# Editing a nanobody against a bacterial VOC domain-containing protein

The target was a bacterial VOC domain-containing protein: MIFEHFALNVTDIGQVVDWYCKNLGLTIVSEQKAAPFMTFLADGTGRVVLELYSRDDAAKRNFEAEHPLTFHVAFVSADAQKDKERLVAQGATFFEEVHKPDGSHLIMLRDPWGMPLQLCQRTEKF

The starting nanobody, numbered sequentially along its chain, was: QVQLVESGGGLVQAGGSLRLSCAASGRTFGIKRIGWFRQAPGKERDIVAAISAKGDVTYYADSVKGRFTISRDNAKNTVYLQMNSLKPEDTAVYYCNAITRDSERGRLDYSWGQGTQVTVSS

Predicted complex (target, then binder):
Amino acid sequence: MIFEHFALNVTDIGQVVDWYCKNLGLTIVSEQKAAPFMTFLADGTGRVVLELYSRDDAAKRNFEAEHPLTFHVAFVSADAQKDKERLVAQGATFFEEVHKPDGSHLIMLRDPWGMPLQLCQRTEKF
Amino acid sequence: QVQLVESGGGLVQAGGSLRLSCAASGRTFGIKRIGWFRQAPGKERDIVAAISAKGDVTYYADSVKGRFTISRDNAKNTVYLQMNSLKPEDTAVYYCNAITRDSERGRLDYSWGQGTQVTVSS
Repeated sequence: MIFEHFALNVTDIGQVVDWYCKNLGLTIVSEQKAAPFMTFLADGTGRVVLELYSRDDAAKRNFEAEHPLTFHVAFVSADAQKDKERLVAQGATFFEEVHKPDGSHLIMLRDPWGMPLQLCQRTEKF
Repeated sequence: QVQLVESGGGLVQAGGSLRLSCAASGRTFGIKRIGWFRQAPGKERDIVAAISAKGDVTYYADSVKGRFTISRDNAKNTVYLQMNSLKPEDTAVYYCNAITRDSERGRLDYSWGQGTQVTVSS
């Protein structure tokens, strides 16, 4: 089994897609021009990792009511401090950061809609 | 729409203090965050500090942490930036920014003030 994607049901999907592409470097692989606006986003390797849509027949999760350890998505960061400052300037919020004994720097943020995003600057990559 | 007006900039010697004010007016109920940004000549606009609408969450850039304090007066719809121990490197135009979010649509809107000059002489 190979991981294919995870999905989020969002409001104002055009702006969510734009923010993710501009700020997380994701690219559109497939998109629908009509509701539910199903959109597939690839990461910096070109692999699809995220599906977004805007559906009224499913709940839109209130991530701000949940602790980030309940659910989050993590991205590799070459410089977690700089990425934190850049993302917070673009509407992300800071939650918590950890400096591990091995020198890794992990920063938990929320995107502007509350979805937890973790920046992982690891001393030894996974 | 949200309108933002900055005040309190000026010329100050290194080690001195200034207090910036950002007065918000218009549709202020949708504000989720007010922040201070600064732009030195030839550089990009960088975040300095931010405060949530409720005042319960604050953020500071590492370069100002311990020297600057952001606060909010909800009765006046005004956010303050107290700047202490000023350095020549703090010289910039300081801008106030508001992020508003429509709870039904999730739309984010960014509103900017006109900016106020802060000059710190050595």

Every structure and outcome here came from computational prediction, and none from an assay.

Mutant 1. Y59L/R101P/L108I left the nanobody a far weaker predicted binder than the starting design. Binder Y59 had rested on target V88 and F94, binder R101 had formed a salt bridge with target E64, and binder L108 had lain against target Q15, P112 and W113. The mutant could not be placed reliably. Proline removes a charge and restricts the backbone, which may have disturbed CDR3, but no edit could be singled out.

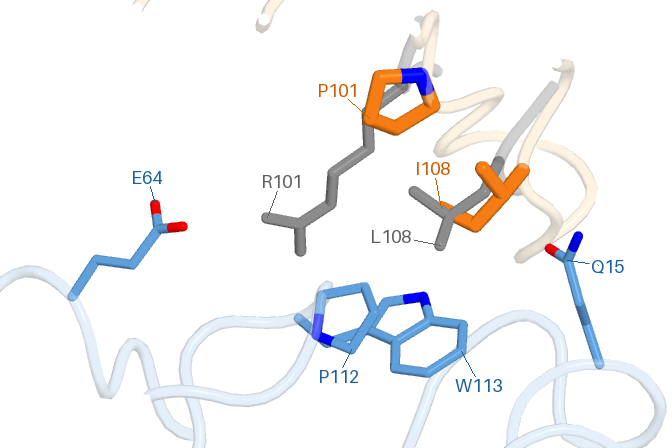
L108I and R101P on the earlier pose near target Q15, E64, P112 and W113, with old side chains gray, new ones orange and target residues blue. In every panel, a dashed line is a polar contact in that particular model; a bond that most other predictions lack is treated as absent in the text.

Mutant 2. With Y59S/Y110R, the binder was predicted to hold the target about as firmly. Serine kept the contact with target F94 but lost V88, while arginine hydrogen-bonded to the target backbone at A89 instead of Q90. New contacts, including binder V57 against target F94, may have compensated for the missing rings. The starting design remained the running best.

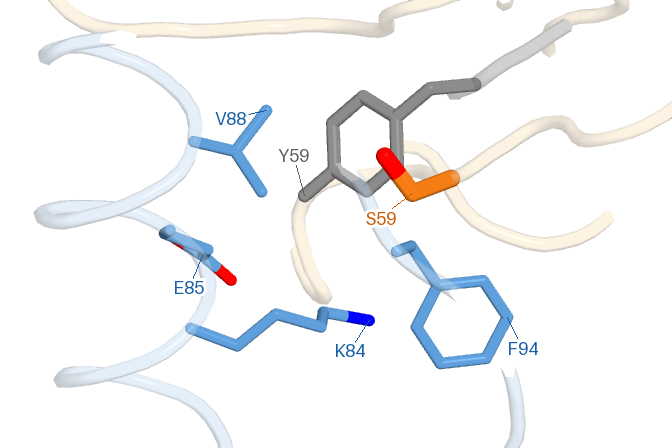
Y59S beside target K84, E85, V88 and F94.

Mutant 3. For R33P/G106E, the computed binding verdict was strongly unfavorable. Binder R33 had hydrogen-bonded to the backbone of target V88, and the backbone of binder G106 to target W113. No dependable pose emerged. Proline cannot donate arginine's hydrogen bond, and glutamate may have fitted poorly where glycine brought the loop close to the target.

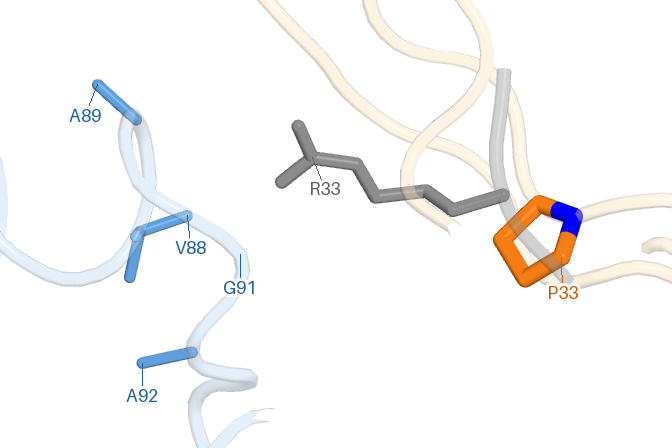
R33P on the earlier pose near target V88, A89 and G91.

Mutant 4. Predicted affinity after Y59W/L108F stood above that of the running best, and both edits were carried forward. The pose shifted: binder position 59 left target V88 and F94 to lie along helix residues E85, R86 and A89, and binder R33 moved its hydrogen bond to the backbone of target A89. Binder F108 kept the backbone bond to target Q15 and reached target W19 as well as P112 and W113. The larger side chains plausibly covered more surface, although their contributions were not separated.

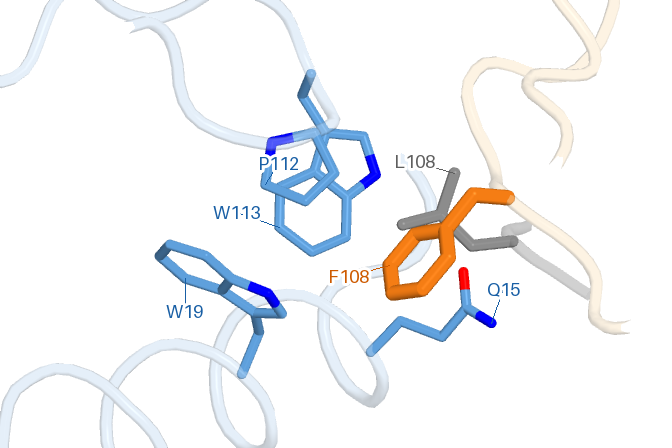
L108F among target Q15, W19, P112 and W113.

Mutant 5. With K32L, the modelled complex seemed far more tightly bound, and this mutant became the running best. In CDR1, the lysine had formed a salt bridge with target E64; leucine instead settled against target P112. Binder R101 also stopped packing against target W113. As the only edit, K32L accounted for the gain, probably because covering proline's nonpolar ring was worth more than an ion pair competing with water.

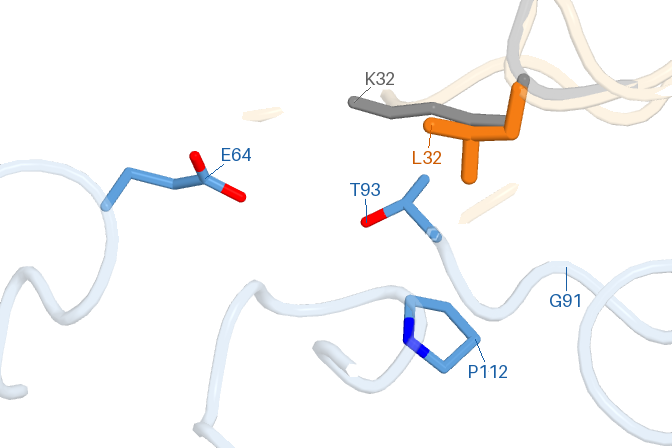
K32L with target E64, G91, T93 and P112.

Mutant 6. I99S/R105K left a much weaker binder in the prediction. Binder I99 had covered target Q90 and G91 at the end of a helix, whereas binder R105 had only grazed target T11 and D12. Replacing isoleucine with a small polar residue seemed the likelier cause, but there was no trustworthy pose in which to check this.

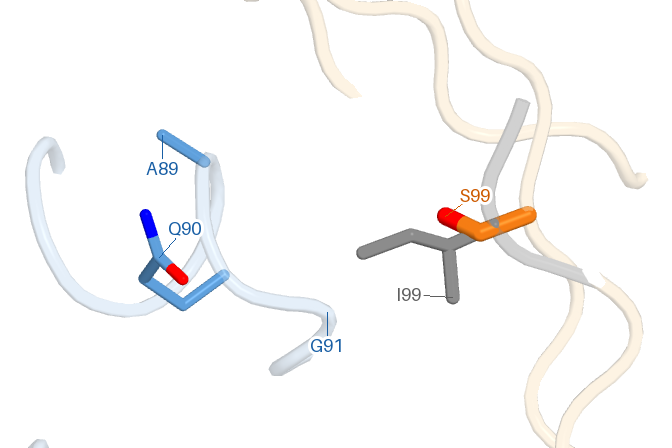
I99S on the earlier pose near target A89, Q90 and G91.

Mutant 7. With D56L/G106L/F108L, the binder was expected to hold the target far less firmly, and its placement became uncertain. Binder D56 had been marginal to the interface, but G106 and F108 had made backbone hydrogen bonds to target W113 and Q15, respectively. As in mutant 3, adding a side chain at position 106 may have distorted this stretch of CDR3.

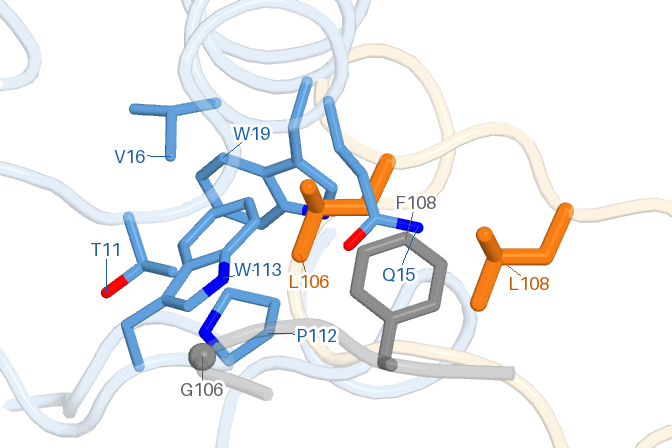
F108L and G106L on the earlier pose near target T11, Q15, W19 and W113.

Mutant 8. For R33K/F108L, the predicted verdict on binding was sharply unfavorable. Lysine still touched target A89 but lost the hydrogen bond to its backbone, suggesting that positive charge alone could not replace arginine. Leucine gave up target W19 while retaining Q15, P112 and W113. Nearby, binder L32 took over target G91 from binder I99, and binder R101 regained target W113.

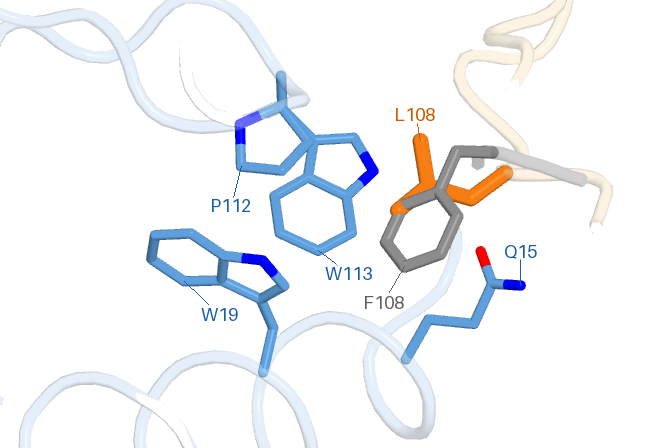
F108L beside target Q15, W19, P112 and W113.

Mutant 9. Computed affinity after W59K/R101K stood far below that of the running best, with no reliable pose. Binder W59 had covered target E85, R86 and A89, while binder R101 had both paired with target E64 and hydrogen-bonded to the backbone of target P112. Lysine offers neither a broad ring nor arginine's forked set of hydrogen-bond donors, so either edit could have been costly.

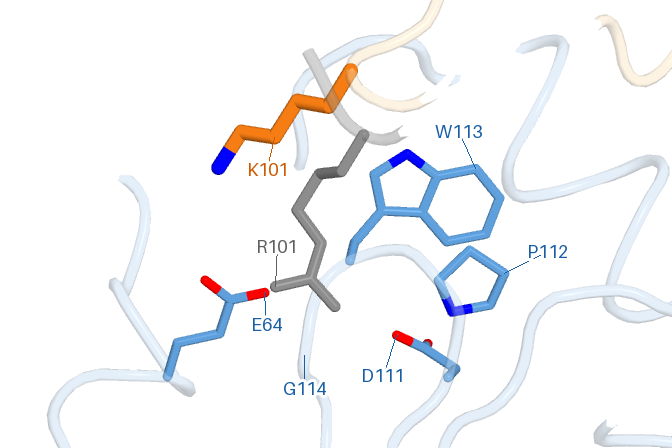
R101K near target E64, P112 and W113.

Mutant 10. With L32D/T58S, the predicted complex seemed much more loosely bound, and its arrangement was unclear. Binder T58 had scarcely met target E85, so suspicion fell on position 32. Aspartate would put a negative charge where leucine had covered target P112, consistent with the nonpolar preference inferred from mutant 5.

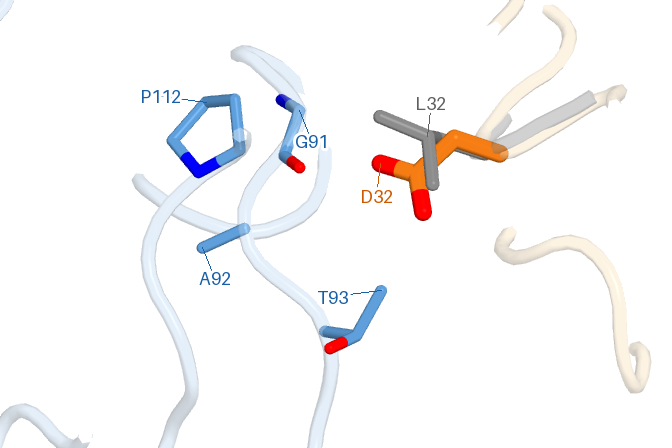
L32D on the earlier pose near target G91, T93 and P112.

Mutant 11. D56G/R107K/F108A left the nanobody a far poorer predicted binder, without a convincing pose. Binder D56 had only brushed target F94, but binder R107 had formed a salt bridge with target D12, whose geometry lysine might not reproduce. Alanine at position 108 was probably too short to fill the space beside target P112 and W113.

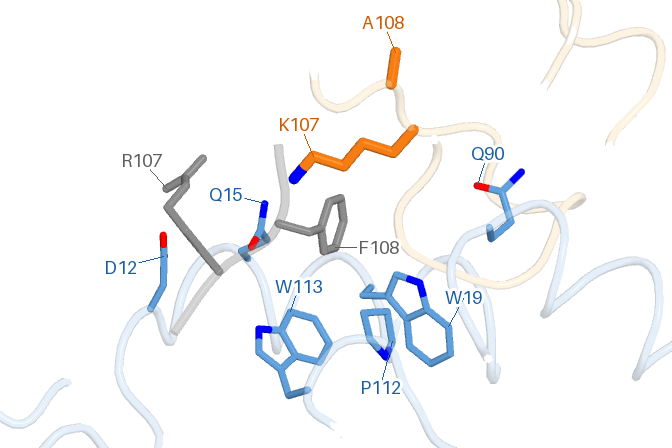
F108A and R107K on the earlier pose near target D12, Q15, W19 and W113.

Mutant 12. With R33I/S103R/F108L, the modelled binder held the target much less firmly. Isoleucine lay against target V88 and A89, but its side chain could not hydrogen-bond to them, and leucine again lost target W19. Binder position 103, previously without a steady partner, gained a salt bridge to target E64. That extra ion pair evidently did not offset the other changes.

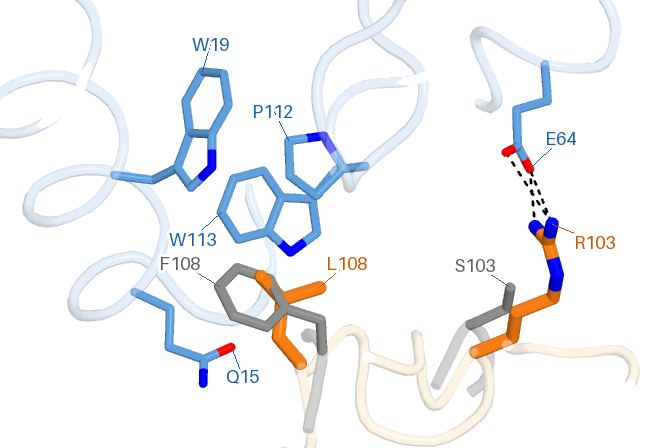
F108L and S103R with target Q15, W19, E64 and W113.

Mutant 13. For R33N/F108L, the computed binding verdict was unfavorable. Asparagine hydrogen-bonded to the backbone of target V88 and A89 but lacked arginine's packing against A89; leucine behaved as in mutant 8. That mutant differed only at position 33 and suffered a larger loss, suggesting that a hydrogen bond mattered more here than a charge.

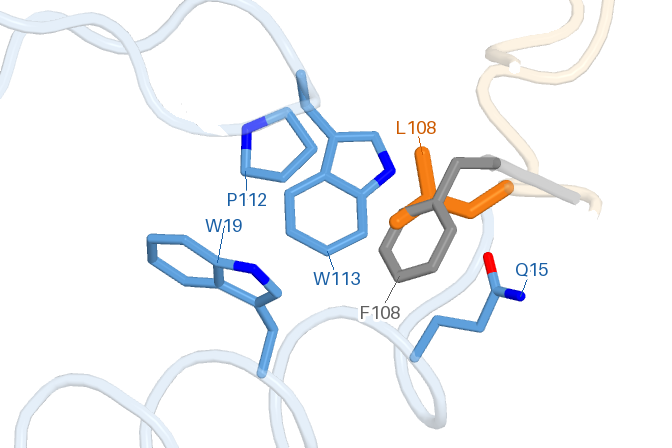
F108L among target Q15, W19, P112 and W113.

Mutant 14. Expected affinity after S52K/F108M fell far below that of the running best. Binder S52 had sat just within reach of target V88, where a long, charged lysine may have been crowded. Methionine replaced the ring against target W19, P112 and W113 with a flexible chain. With no credible pose, the cause remained unresolved.

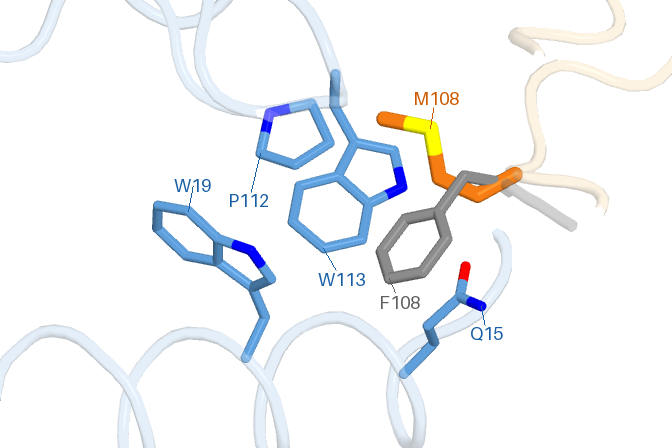
F108M on the earlier pose near target Q15, W19, P112 and W113.

Mutant 15. W59I/I99S/R101F left a binder that was predicted to be far weaker and could not be positioned with confidence. The edits removed the ring on target E85, R86 and A89, the nonpolar cover over target Q90 and G91, and the charge paired with target E64. Each position had been edited in an earlier losing mutant, but never alone.

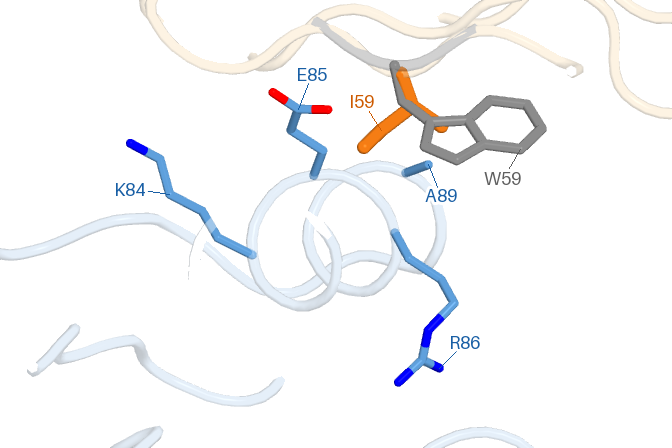
W59I on the earlier pose near target E85, R86 and A89.

Mutant 16. With S52A/W59F/F108L, the computed complex seemed more tightly bound, and all three edits were kept. Alanine, like serine, only skimmed target V88, and phenylalanine preserved tryptophan's contacts with target E85, R86 and A89. Leucine lost target W19, which was therefore dispensable here. Binder L32 gained target G91 and binder R101 gained target W113, but they had also done so in mutants 8, 12 and 13, so the contacts did not explain the improvement. The result did point to the R33 edits as the likelier cause of those three losses.

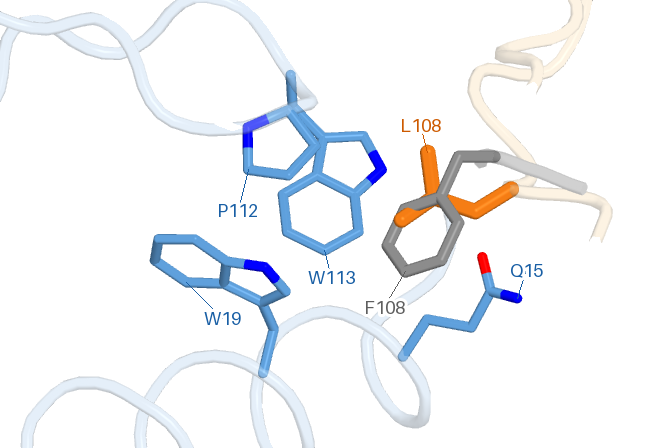
F108L with target Q15, W19, P112 and W113.

Mutant 16 was the overall best, differing from the start by K32L/S52A/Y59F and predicted to bind far better, with a confidently modelled interface: QVQLVESGGGLVQAGGSLRLSCAASGRTFGILRIGWFRQAPGKERDIVAAIAAKGDVTFYADSVKGRFTISRDNAKNTVYLQMNSLKPEDTAVYYCNAITRDSERGRLDYSWGQGTQVTVSS

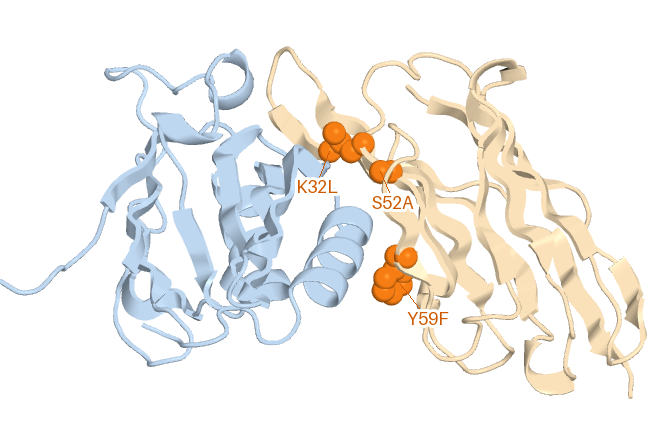
The whole final complex, with the target pale blue, the binder pale orange and side chains that differ from the start as orange spheres.

Against this target, the predictions favored nonpolar cover around its P112 and W113, supplied by leucine at binder position 32 and leucine or phenylalanine at 108. The evidence was clearest for position 32, the only one edited alone. Along the target helix from K84 to Q90, the best designs placed phenylalanine or tryptophan at binder position 59, supported by nonpolar binder residues A50, V57 and I99, with arginine at 33 bonding to the target backbone. In CDR3, they retained binder R101 and R107 opposite target E64 and D12, and backbone hydrogen bonds from binder positions 106 and 108 to target W113 and Q15.

The predictions disfavored a charge at binder position 32 and every replacement tried for binder R33. They also argued against a bulky residue at binder position 106, serine at 99, lysine at 52, alanine at 108 and loss of arginine at 101 or 107, although these cautions, like that for R33, rested on edits made in combination.